User: The target is a Streptomyces peptidoglycan-binding protein: MDLKKIAGAAVTAAMLAGLTTVATATNASAANNCFGYWYANSDLAPHTYWVPNHNLSYDPSNEDDCVIVLQQELNQAYGAGLATDGYFGRQTLNWVNRFQGDFHCAGGVDGIVGPNTFSCLDWATGNHQGV

The starting nanobody, numbered sequentially, is: QVQLVESGGGVVQPGRSLRLSCAASGSISGIVLMGWYRQAPGKQRELVASITVRYGRTNYADSVKGRFTISRDNSKNTMYLQMNSLKPEDTAVYYCYAIAVETDSSGYKGTVDYWGQGTQVTVSS

Predicted starting complex, target first:
């Protein structure tokens, strides 16, 4: 759906073979430089969950591709309509705080997305992130 | 607006069971999470259990794990709390709550909390 407004992304054979890789989203950004690992949150057993390899926190001036993933998952959990721009600004912070409280993630409400918050968000959305 | 109506509270002896119900009505399409809080006299309101609407993921306070089960009937917009093996320390007013995502007139999304009026549960010999 969203690709249609970018494109007429002609679904050339190259594009549907995945090679028509024009980064054309105005409100969706690629998270190519977000790296992580599989984390076992004992409160959410029996699954493991993919989480970023560093904490995410308020930093509106520096882009972080893992913040793109965070924003995408918050949008899935709430339908929040966050820009998925990789900037952990006030709106992202507000939704993180709300999520931590609403879903009672381990570590409480601190606005910091470590492995416990991120795996909680994966759990809430049904995502393993590596899929 | 969302309205939440609890039912099923009462007085029971220790070791018995009760089932609470919470029916949601009104503008319910934005509800993303429902749950139960309780408040005993002189204590702060505390989470008992919650359930996500979309994926049915459940969360429980440690004090009730293994004894209480939260569930939801999507077709009736009704949430249930099955409370087994009740103890005197479970005595409290139980509140249904819901979290809804709503859009303001400027198009921004936020969350709104809705609370029921509460139902008394008393566990006494």
């Amino acid at each position: 759906m969203d690709l249609k407004k970018i494109a007429g992304a002609a679904v050339t054979a190259a594009m549907l073979a995945g090679l028509t890789t024009v980064a054309t989203a105005t409100n969706a950004s690629a998270a190519n430089n977000c790296f992580g690992y599989w984390y076992a949150n004992s409160d959410l057993a029996p699954h493991t969950y993919w989480v970023p390899n560093h904490n995410l926190s308020y930093d509106p001036s520096n882009e972080d591709d893992c913040v793109i993933v965070l924003q995408q998952e918050l949008n899935q959990a709430y339908g929040a309509g966050l820009a998925t721009d990789g900037y952990f600004g006030r709106q992202t912070l507000n939704w993180v705080n709300r999520f931590q409280g609403d879903f009672h993630c381990a570590g409480g409400v601190d606005g910091i997305v470590g492995p416990n918050t991120f795996s909680c968000l994966d759990w809430a959305t049904g995502n393993h992130q590596g899929v | 607006q969302v309205q939440l109506v609890e039912s099923g509270g009462g007085v029971v002896q220790p070791g018995r069971s009760l089932r609470l119900s919470c029916a949601a009505s009104g503008s319910i399409s934005g509800i993303v999470l429902m749950g139960w809080y309780r408040q005993a006299p002189g204590k702060q309101r505390e989470l008992v259990a919650s359930i996500t609407v979309r994926y049915g993921r459940t969360n429980y306070a440690d004090s009730v794990k293994g004894r209480f089960t939260i569930s939801r009937d999507n077709s009736k917009n009704t949430m249930y709390l099955q409370m087994n093996s009740l103890k005197p320390e479970d005595t409290a007013v139980y509140y249904c709550y819901a979290i809804a995502v709503e859009t303001d007139s400027s198009g921004y999304k936020g969350t709104v909390d809705y609370w029921g009026q509460g139902t008394q549960v008393t566990v006494s010999s």

How does it sit?

Model: All structures and outcomes here are computed predictions, untested by experiment. The binder grips a largely helical surface. Its CDR3 covers target Tyr78, Trp95, Arg98 and Asp102, while CDR1 touches Tyr78 and Phe103. CDR2 reaches target Phe103, Trp123 and Thr125, and the framework meets His104.

User: Binder Leu33 in CDR1 touches target Phe103. Thr111 in CDR3 touches target Tyr78, Trp95 and Arg98, hydrogen-bonding to the arginine. Should I prioritize L33I+T111V?

Model: Yes, predicted binding rises sharply, making this the parent sequence. Ile33 adds target Asp102, and Val111 keeps its neighbours without the hydrogen bond. A nonpolar side chain may suit those aromatic rings, though either substitution could be responsible.

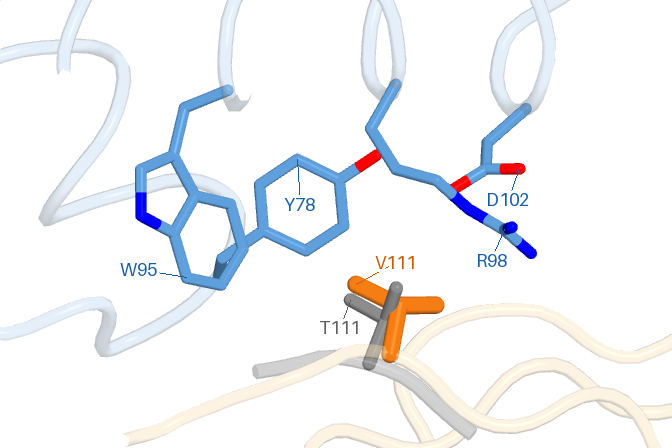
T111V beside target Tyr78, Trp95 and Arg98, with the old side chain gray, the new orange and the target blue. The close-ups each come from a single predicted structure, whose polar contacts are dashed; some don't hold up in repeat predictions, and the text doesn't count them.

User: Binder Tyr55 in CDR2 rests on target Thr125 and hydrogen-bonds to its backbone. Does Y55R strengthen binding?

Model: No, predicted binding gets much weaker, with no reliable placement of the binder. Perhaps this spot tolerates a charge poorly.

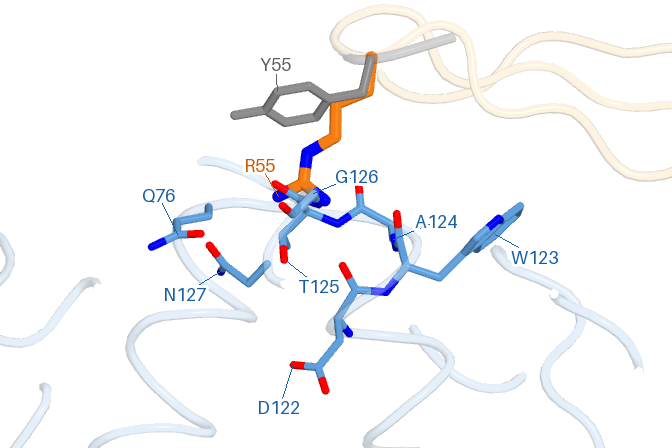
Y55R overlaid on the parent's pose, near target Trp123 and Thr125.

User: Binder Ile33 touches target Asp102 and Phe103, while Tyr97 in CDR3 has no consistent partner. Would I33T+Y97R be a stronger or weaker candidate?

Model: Much weaker, it seems, and the modelled pose is uncertain. Threonine may cover target Phe103 poorly, or the added charge may interfere.

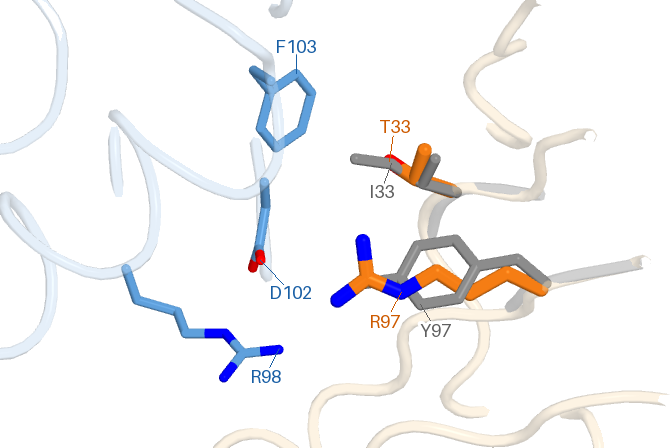
I33T+Y97R overlaid on the parent's pose, near target Arg98, Asp102 and Phe103.

User: In CDR2, Arg54 hydrogen-bonds to the backbone of target Gln76, and Asn59 touches target His104. Would R54K+N59Q be affinity-maturing?

Model: Yes, predicted affinity matures, and both are kept. Lys54 only grazes target Gln76, but Gln59 bonds to the target's Phe103 backbone and touches His104 and Trp123. Its longer reach may help, though neither substitution is isolated.

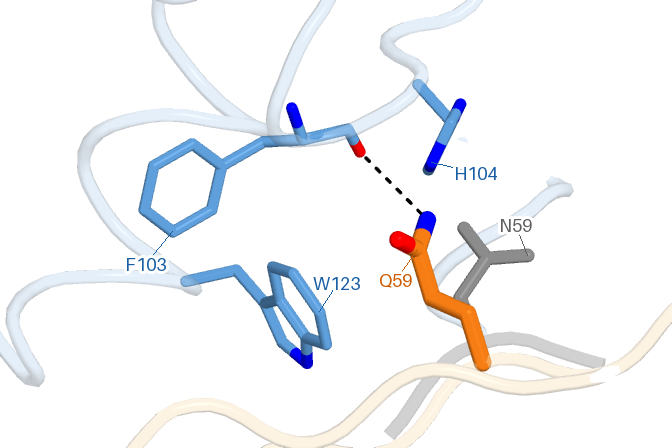
N59Q beside target Phe103, His104 and Trp123.

User: Binder Tyr55 still holds target Thr125, and Asp113 in CDR3 salt-bridges target Arg98, close to the like-charged Asp102. Does Y55R+D113G improve complementarity?

Model: No, predicted binding worsens greatly, without a dependable pose. Y55R does that alone, so this says little about removing the salt bridge.

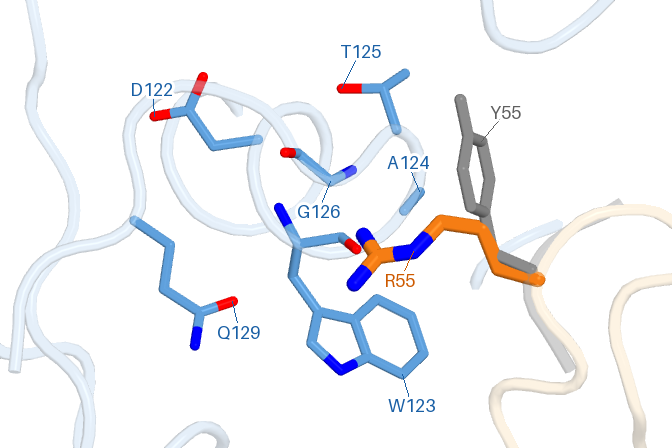
Y55R overlaid on the parent's pose, near target Thr125 and Gly126.

User: Besides Tyr55 on target Thr125, CDR3's Ile99 touches target Asp102, and its Lys109 touches target Ala80 and bonds to the Gly79 backbone. Should I prioritize Y55F+I99L+K109S?

Model: No, predicted binding falls steeply. All three keep their packing partners, but both backbone hydrogen bonds disappear. Either those losses or the altered shapes could matter.

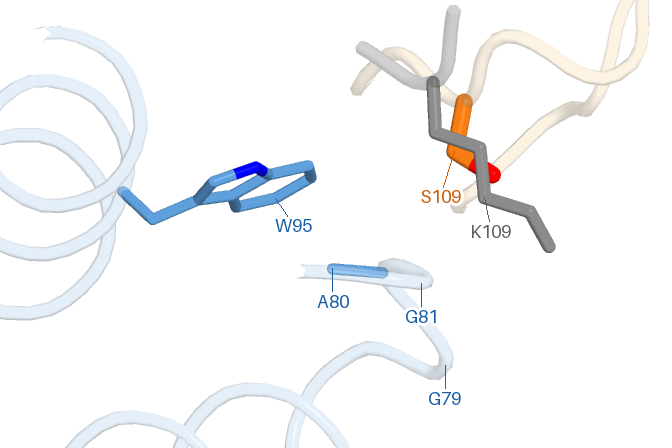
K109S beside target Gly79 and Ala80.

User: Does Y55L, replacing that same tyrosine on target Thr125, strengthen binding?

Model: Yes, binding is predicted to strengthen, and this becomes the parent sequence. Leu55 packs against target Thr125 without the hydrogen bond, suggesting that nonpolar fit matters more here.

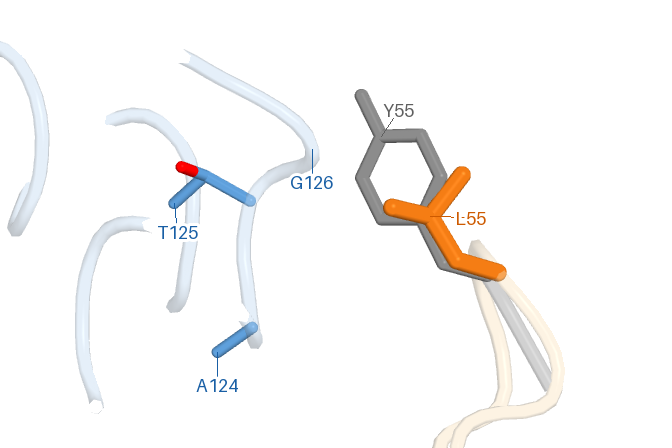
Y55L beside target Ala124, Thr125 and Gly126.

User: Arg57 in CDR2 lies against target Trp123 and bonds to its backbone. In CDR3, Tyr97 and Gly110 graze target His104 and Trp95, respectively. Is R57Q+Y97R+G110Q stronger or weaker?

Model: Weaker, the predictions suggest. Gln57 preserves both interactions, Gln110 finds no steady partner, and binder Lys109 loses its backbone bond. Arg97 sits near target Arg98, so repulsion may contribute.

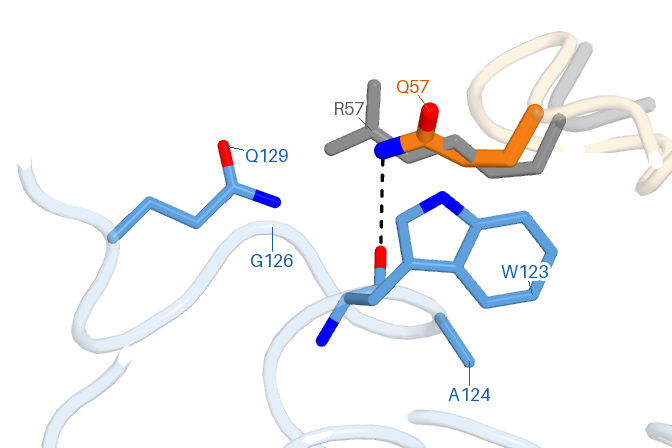
R57Q beside target Trp123 and Gln129.

User: Would R57V alone, at that contact with target Trp123, mature affinity?

Model: No, predicted affinity erodes severely. Val57 touches target Trp123 and Ala124, and binder Gln59 gains packing against target Phe103, but position 57's hydrogen bond is gone. Valine probably lacks the reach and polar tip needed here.

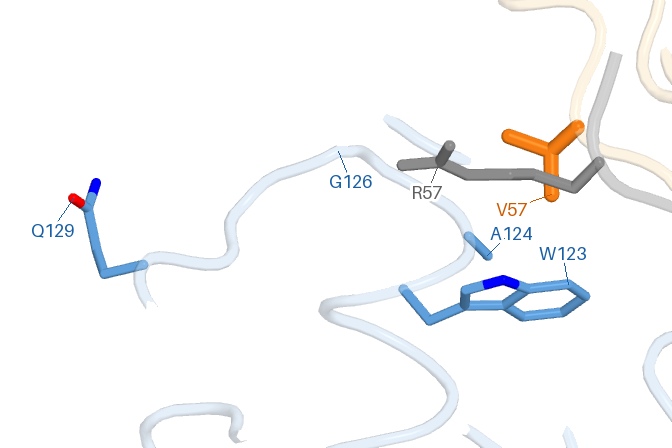
R57V beside target Trp123 and Ala124.

User: Binder Gln59 bonds to the target's Phe103 backbone and touches His104 and Trp123. Val101 in CDR3 touches target Tyr78 and Trp95. Does Q59N+V101I improve complementarity?

Model: No, predicted binding is far worse, and no trustworthy pose emerges. Isoleucine might crowd the rings, or asparagine might fall short.

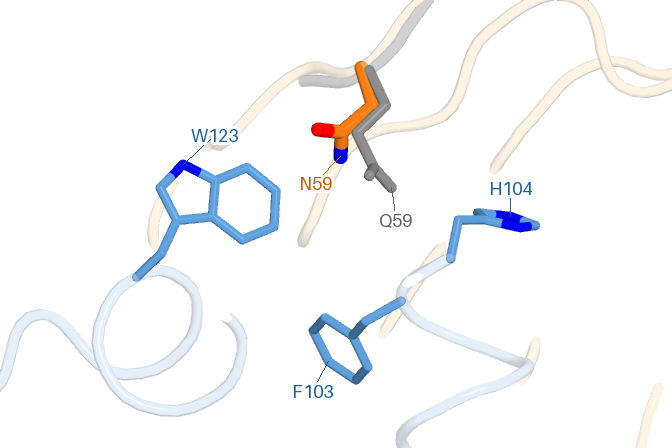
Q59N overlaid on the parent's pose, near target Phe103, His104 and Trp123.

User: Binder Tyr97 brushes target His104, while Lys109 holds target Gly79 and Ala80. Should I prioritize Y97W+K109G?

Model: No, expected binding drops heavily, and the placement is uncertain. Tryptophan's bulk or glycine's flexibility could unsettle CDR3.

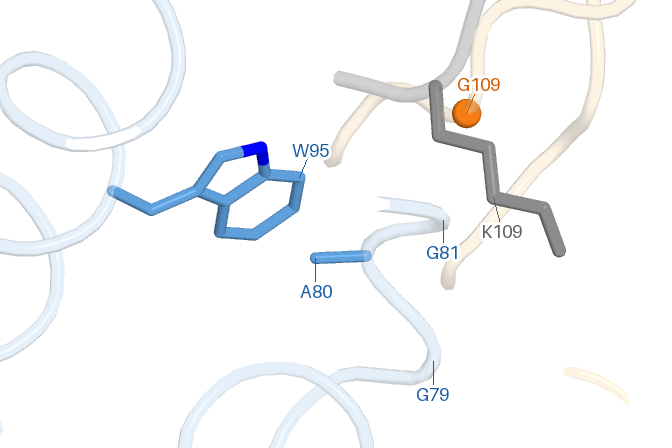
K109G near target Gly79, Ala80 and Trp95.

User: Binder Gly110 just skims target Trp95. Does G110I strengthen binding?

Model: No, predicted binding stays about the same, so it is not kept. Ile110 has no lasting contact. Binder Val101 leaves target Trp95 and Lys109 loses its bond to target Gly79, so both interactions appear dispensable.

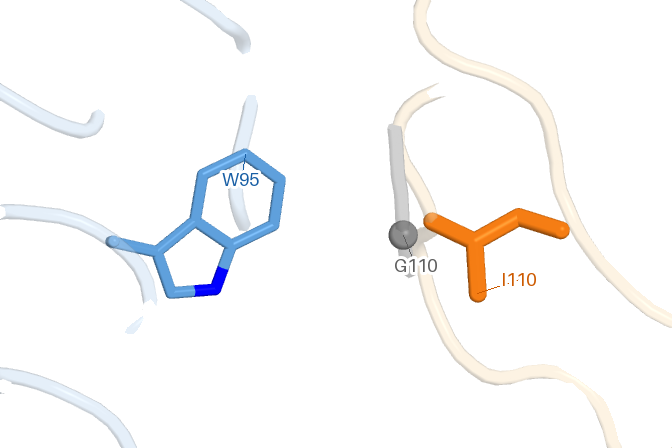
G110I near target Trp95.

User: Binder Leu55 touches target Thr125, and Val111 sits among target Tyr78, Trp95 and Arg98. Is L55F+V111L stronger or weaker?

Model: Much weaker, by prediction. Both keep their partners, and binder Asp113 no longer sits near target Asp102, so the contacts don't explain it. Both substitutions add bulk, which may fit poorly.

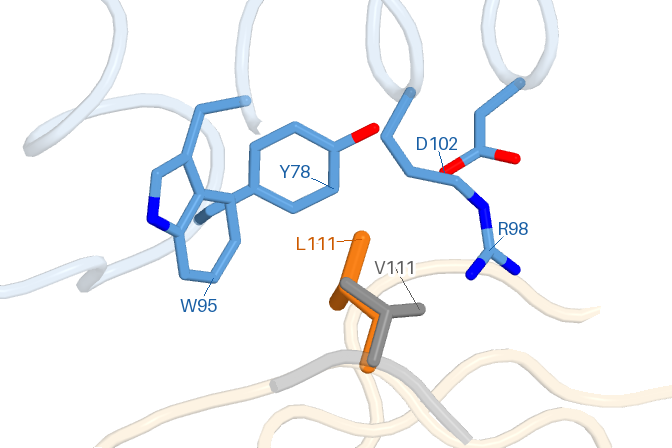
V111L, with the old binder overlaid on the new pose, beside target Tyr78, Trp95 and Arg98.

User: Binder Arg57 holds target Trp123, Val111 meets target Tyr78, Trp95 and Arg98, and Asp113 pairs with that arginine. Would R57K+V111T+D113S mature affinity?

Model: No, computed affinity erodes sharply. Thr111 keeps its neighbours, but Lys57 touches target Trp123 without bonding, Ser113 loses the salt bridge, and binder Val101 leaves target Trp95. The two lost polar links are plausible causes.

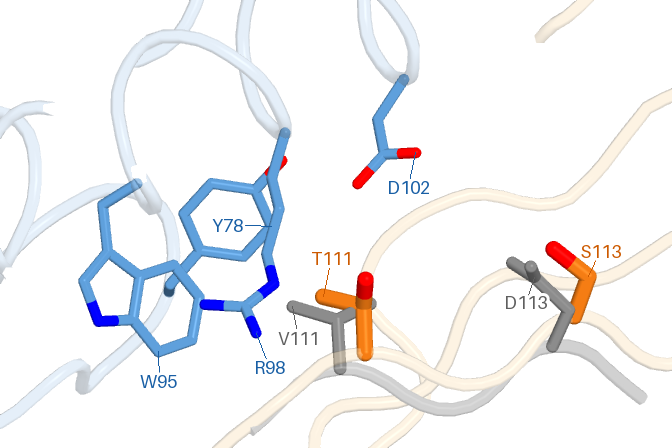
V111T+D113S near target Trp95, Arg98 and Asp102.

User: Binder Ile99 touches target Asp102, while Tyr97 and Gly110 lightly meet target His104 and Trp95. Does Y97Q+I99P+G110I improve complementarity?

Model: Yes, predicted binding improves, and all three join the parent sequence. Pro99 still touches target Asp102, Gln97 and Ile110 have no steady partners, and binder Lys109 loses its backbone bond. No new contact explains the gain. G110I alone is neutral, so proline stiffening the loop or the smaller residue at 97 may be responsible.

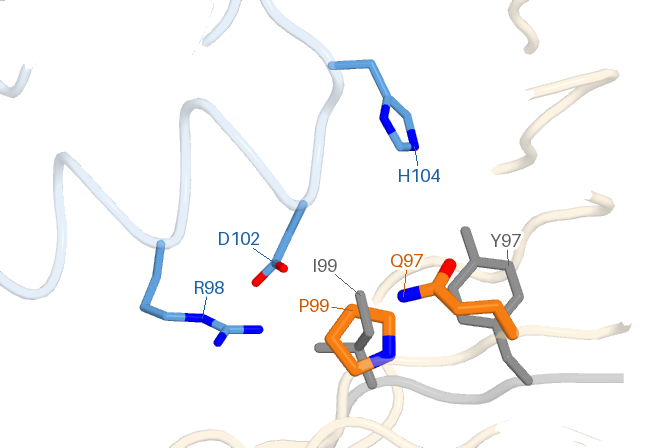
I99P+Y97Q near target Arg98, Asp102 and His104.

User: Binder Gln59 now bonds to the target's Phe103 backbone and touches Trp123. Should I prioritize Q59N?

Model: No particular reason; predicted binding is essentially unchanged, and glutamine stays. Asn59 only brushes target Phe103 and His104, so the bond seems optional. That casts suspicion on V101I in the earlier paired round, although the parent sequence differs.

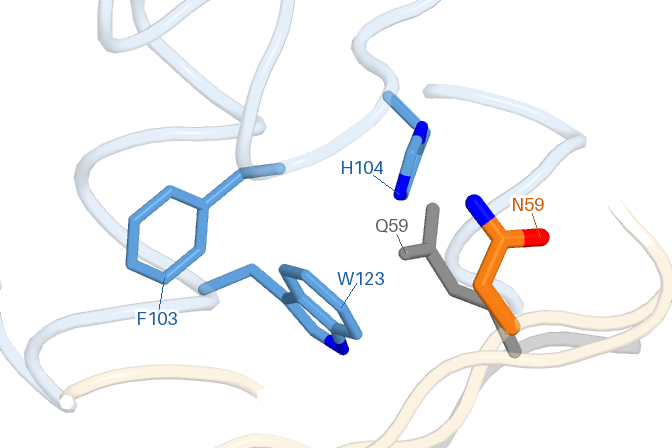
Q59N beside target Phe103, His104 and Trp123.

User: Binder Arg57 holds target Trp123 and now also bonds to Gln129. Val111 remains against target Tyr78, Trp95 and Arg98. Does R57Y+V111E strengthen binding?

Model: No, modelled binding gets far weaker, with no convincing pose. Burying glutamate against aromatic rings is probably costly, even near target Arg98, and tyrosine may not reproduce Arg57's bonds.

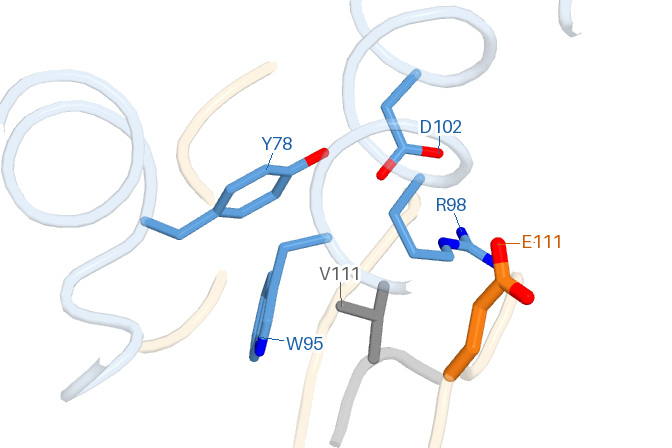
V111E overlaid on the parent's pose, near target Tyr78, Trp95 and Arg98.

User: Ser50 in CDR2 grazes target His104, and binder Asp113 salt-bridges target Arg98. Is S50H+D113Q stronger or weaker?

Model: Weaker, it seems from the prediction. His50 packs against target Phe103 and His104, Gln113 bonds to target Asp102, and binder Tyr37 gains a bond to target His104. Binder Gln59 switches its backbone bond from target Phe103 to Asp43, and Ile33 leaves target Asp102. The added contacts may not repay this rearrangement and the lost salt bridge.

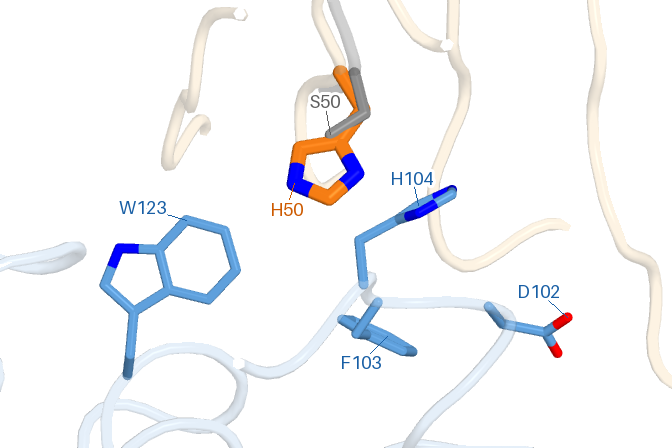
S50H beside target Phe103 and His104.

User: Which design is best overall?

Model: The one carrying L33I+R54K+Y55L+N59Q+Y97Q+I99P+G110I+T111V. It has a confidently modelled interface and is predicted to bind far better than the start.

Its sequence is: QVQLVESGGGVVQPGRSLRLSCAASGSISGIVIMGWYRQAPGKQRELVASITVKLGRTQYADSVKGRFTISRDNSKNTMYLQMNSLKPEDTAVYYCQAPAVETDSSGYKIVVDYWGQGTQVTVSS

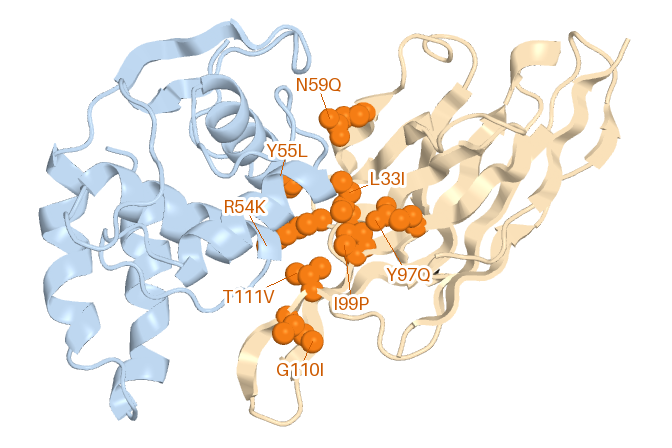
The final complex, with the target pale blue, the binder pale orange and side chains differing from the start as orange spheres.

User: What does this target want from a binder?

Model: The predictions favor modest nonpolar side chains on its aromatic patches: binder Val32, Val101 and Val111 around target Tyr78, with Val111 also meeting Trp95, and binder Ile33 on target Phe103. Leucine suits position 55 against target Thr125, and proline fits at 99 beside target Asp102.

They also favor keeping two charged anchors: binder Arg57, bonding to the target's Trp123 backbone and Gln129, and binder Asp113, paired with target Arg98, though Asp113 is never changed alone. Position 59 accepts either amide, and 110 accepts glycine or isoleucine.

The clearest things to avoid are arginine at 55 and valine at 57. Combined substitutions also argue, less firmly, against phenylalanine at 55, arginine or tryptophan at 97, small residues at 109, and extra bulk at 101 or 111. Polar side chains at 33 and 111 look similarly unfavorable.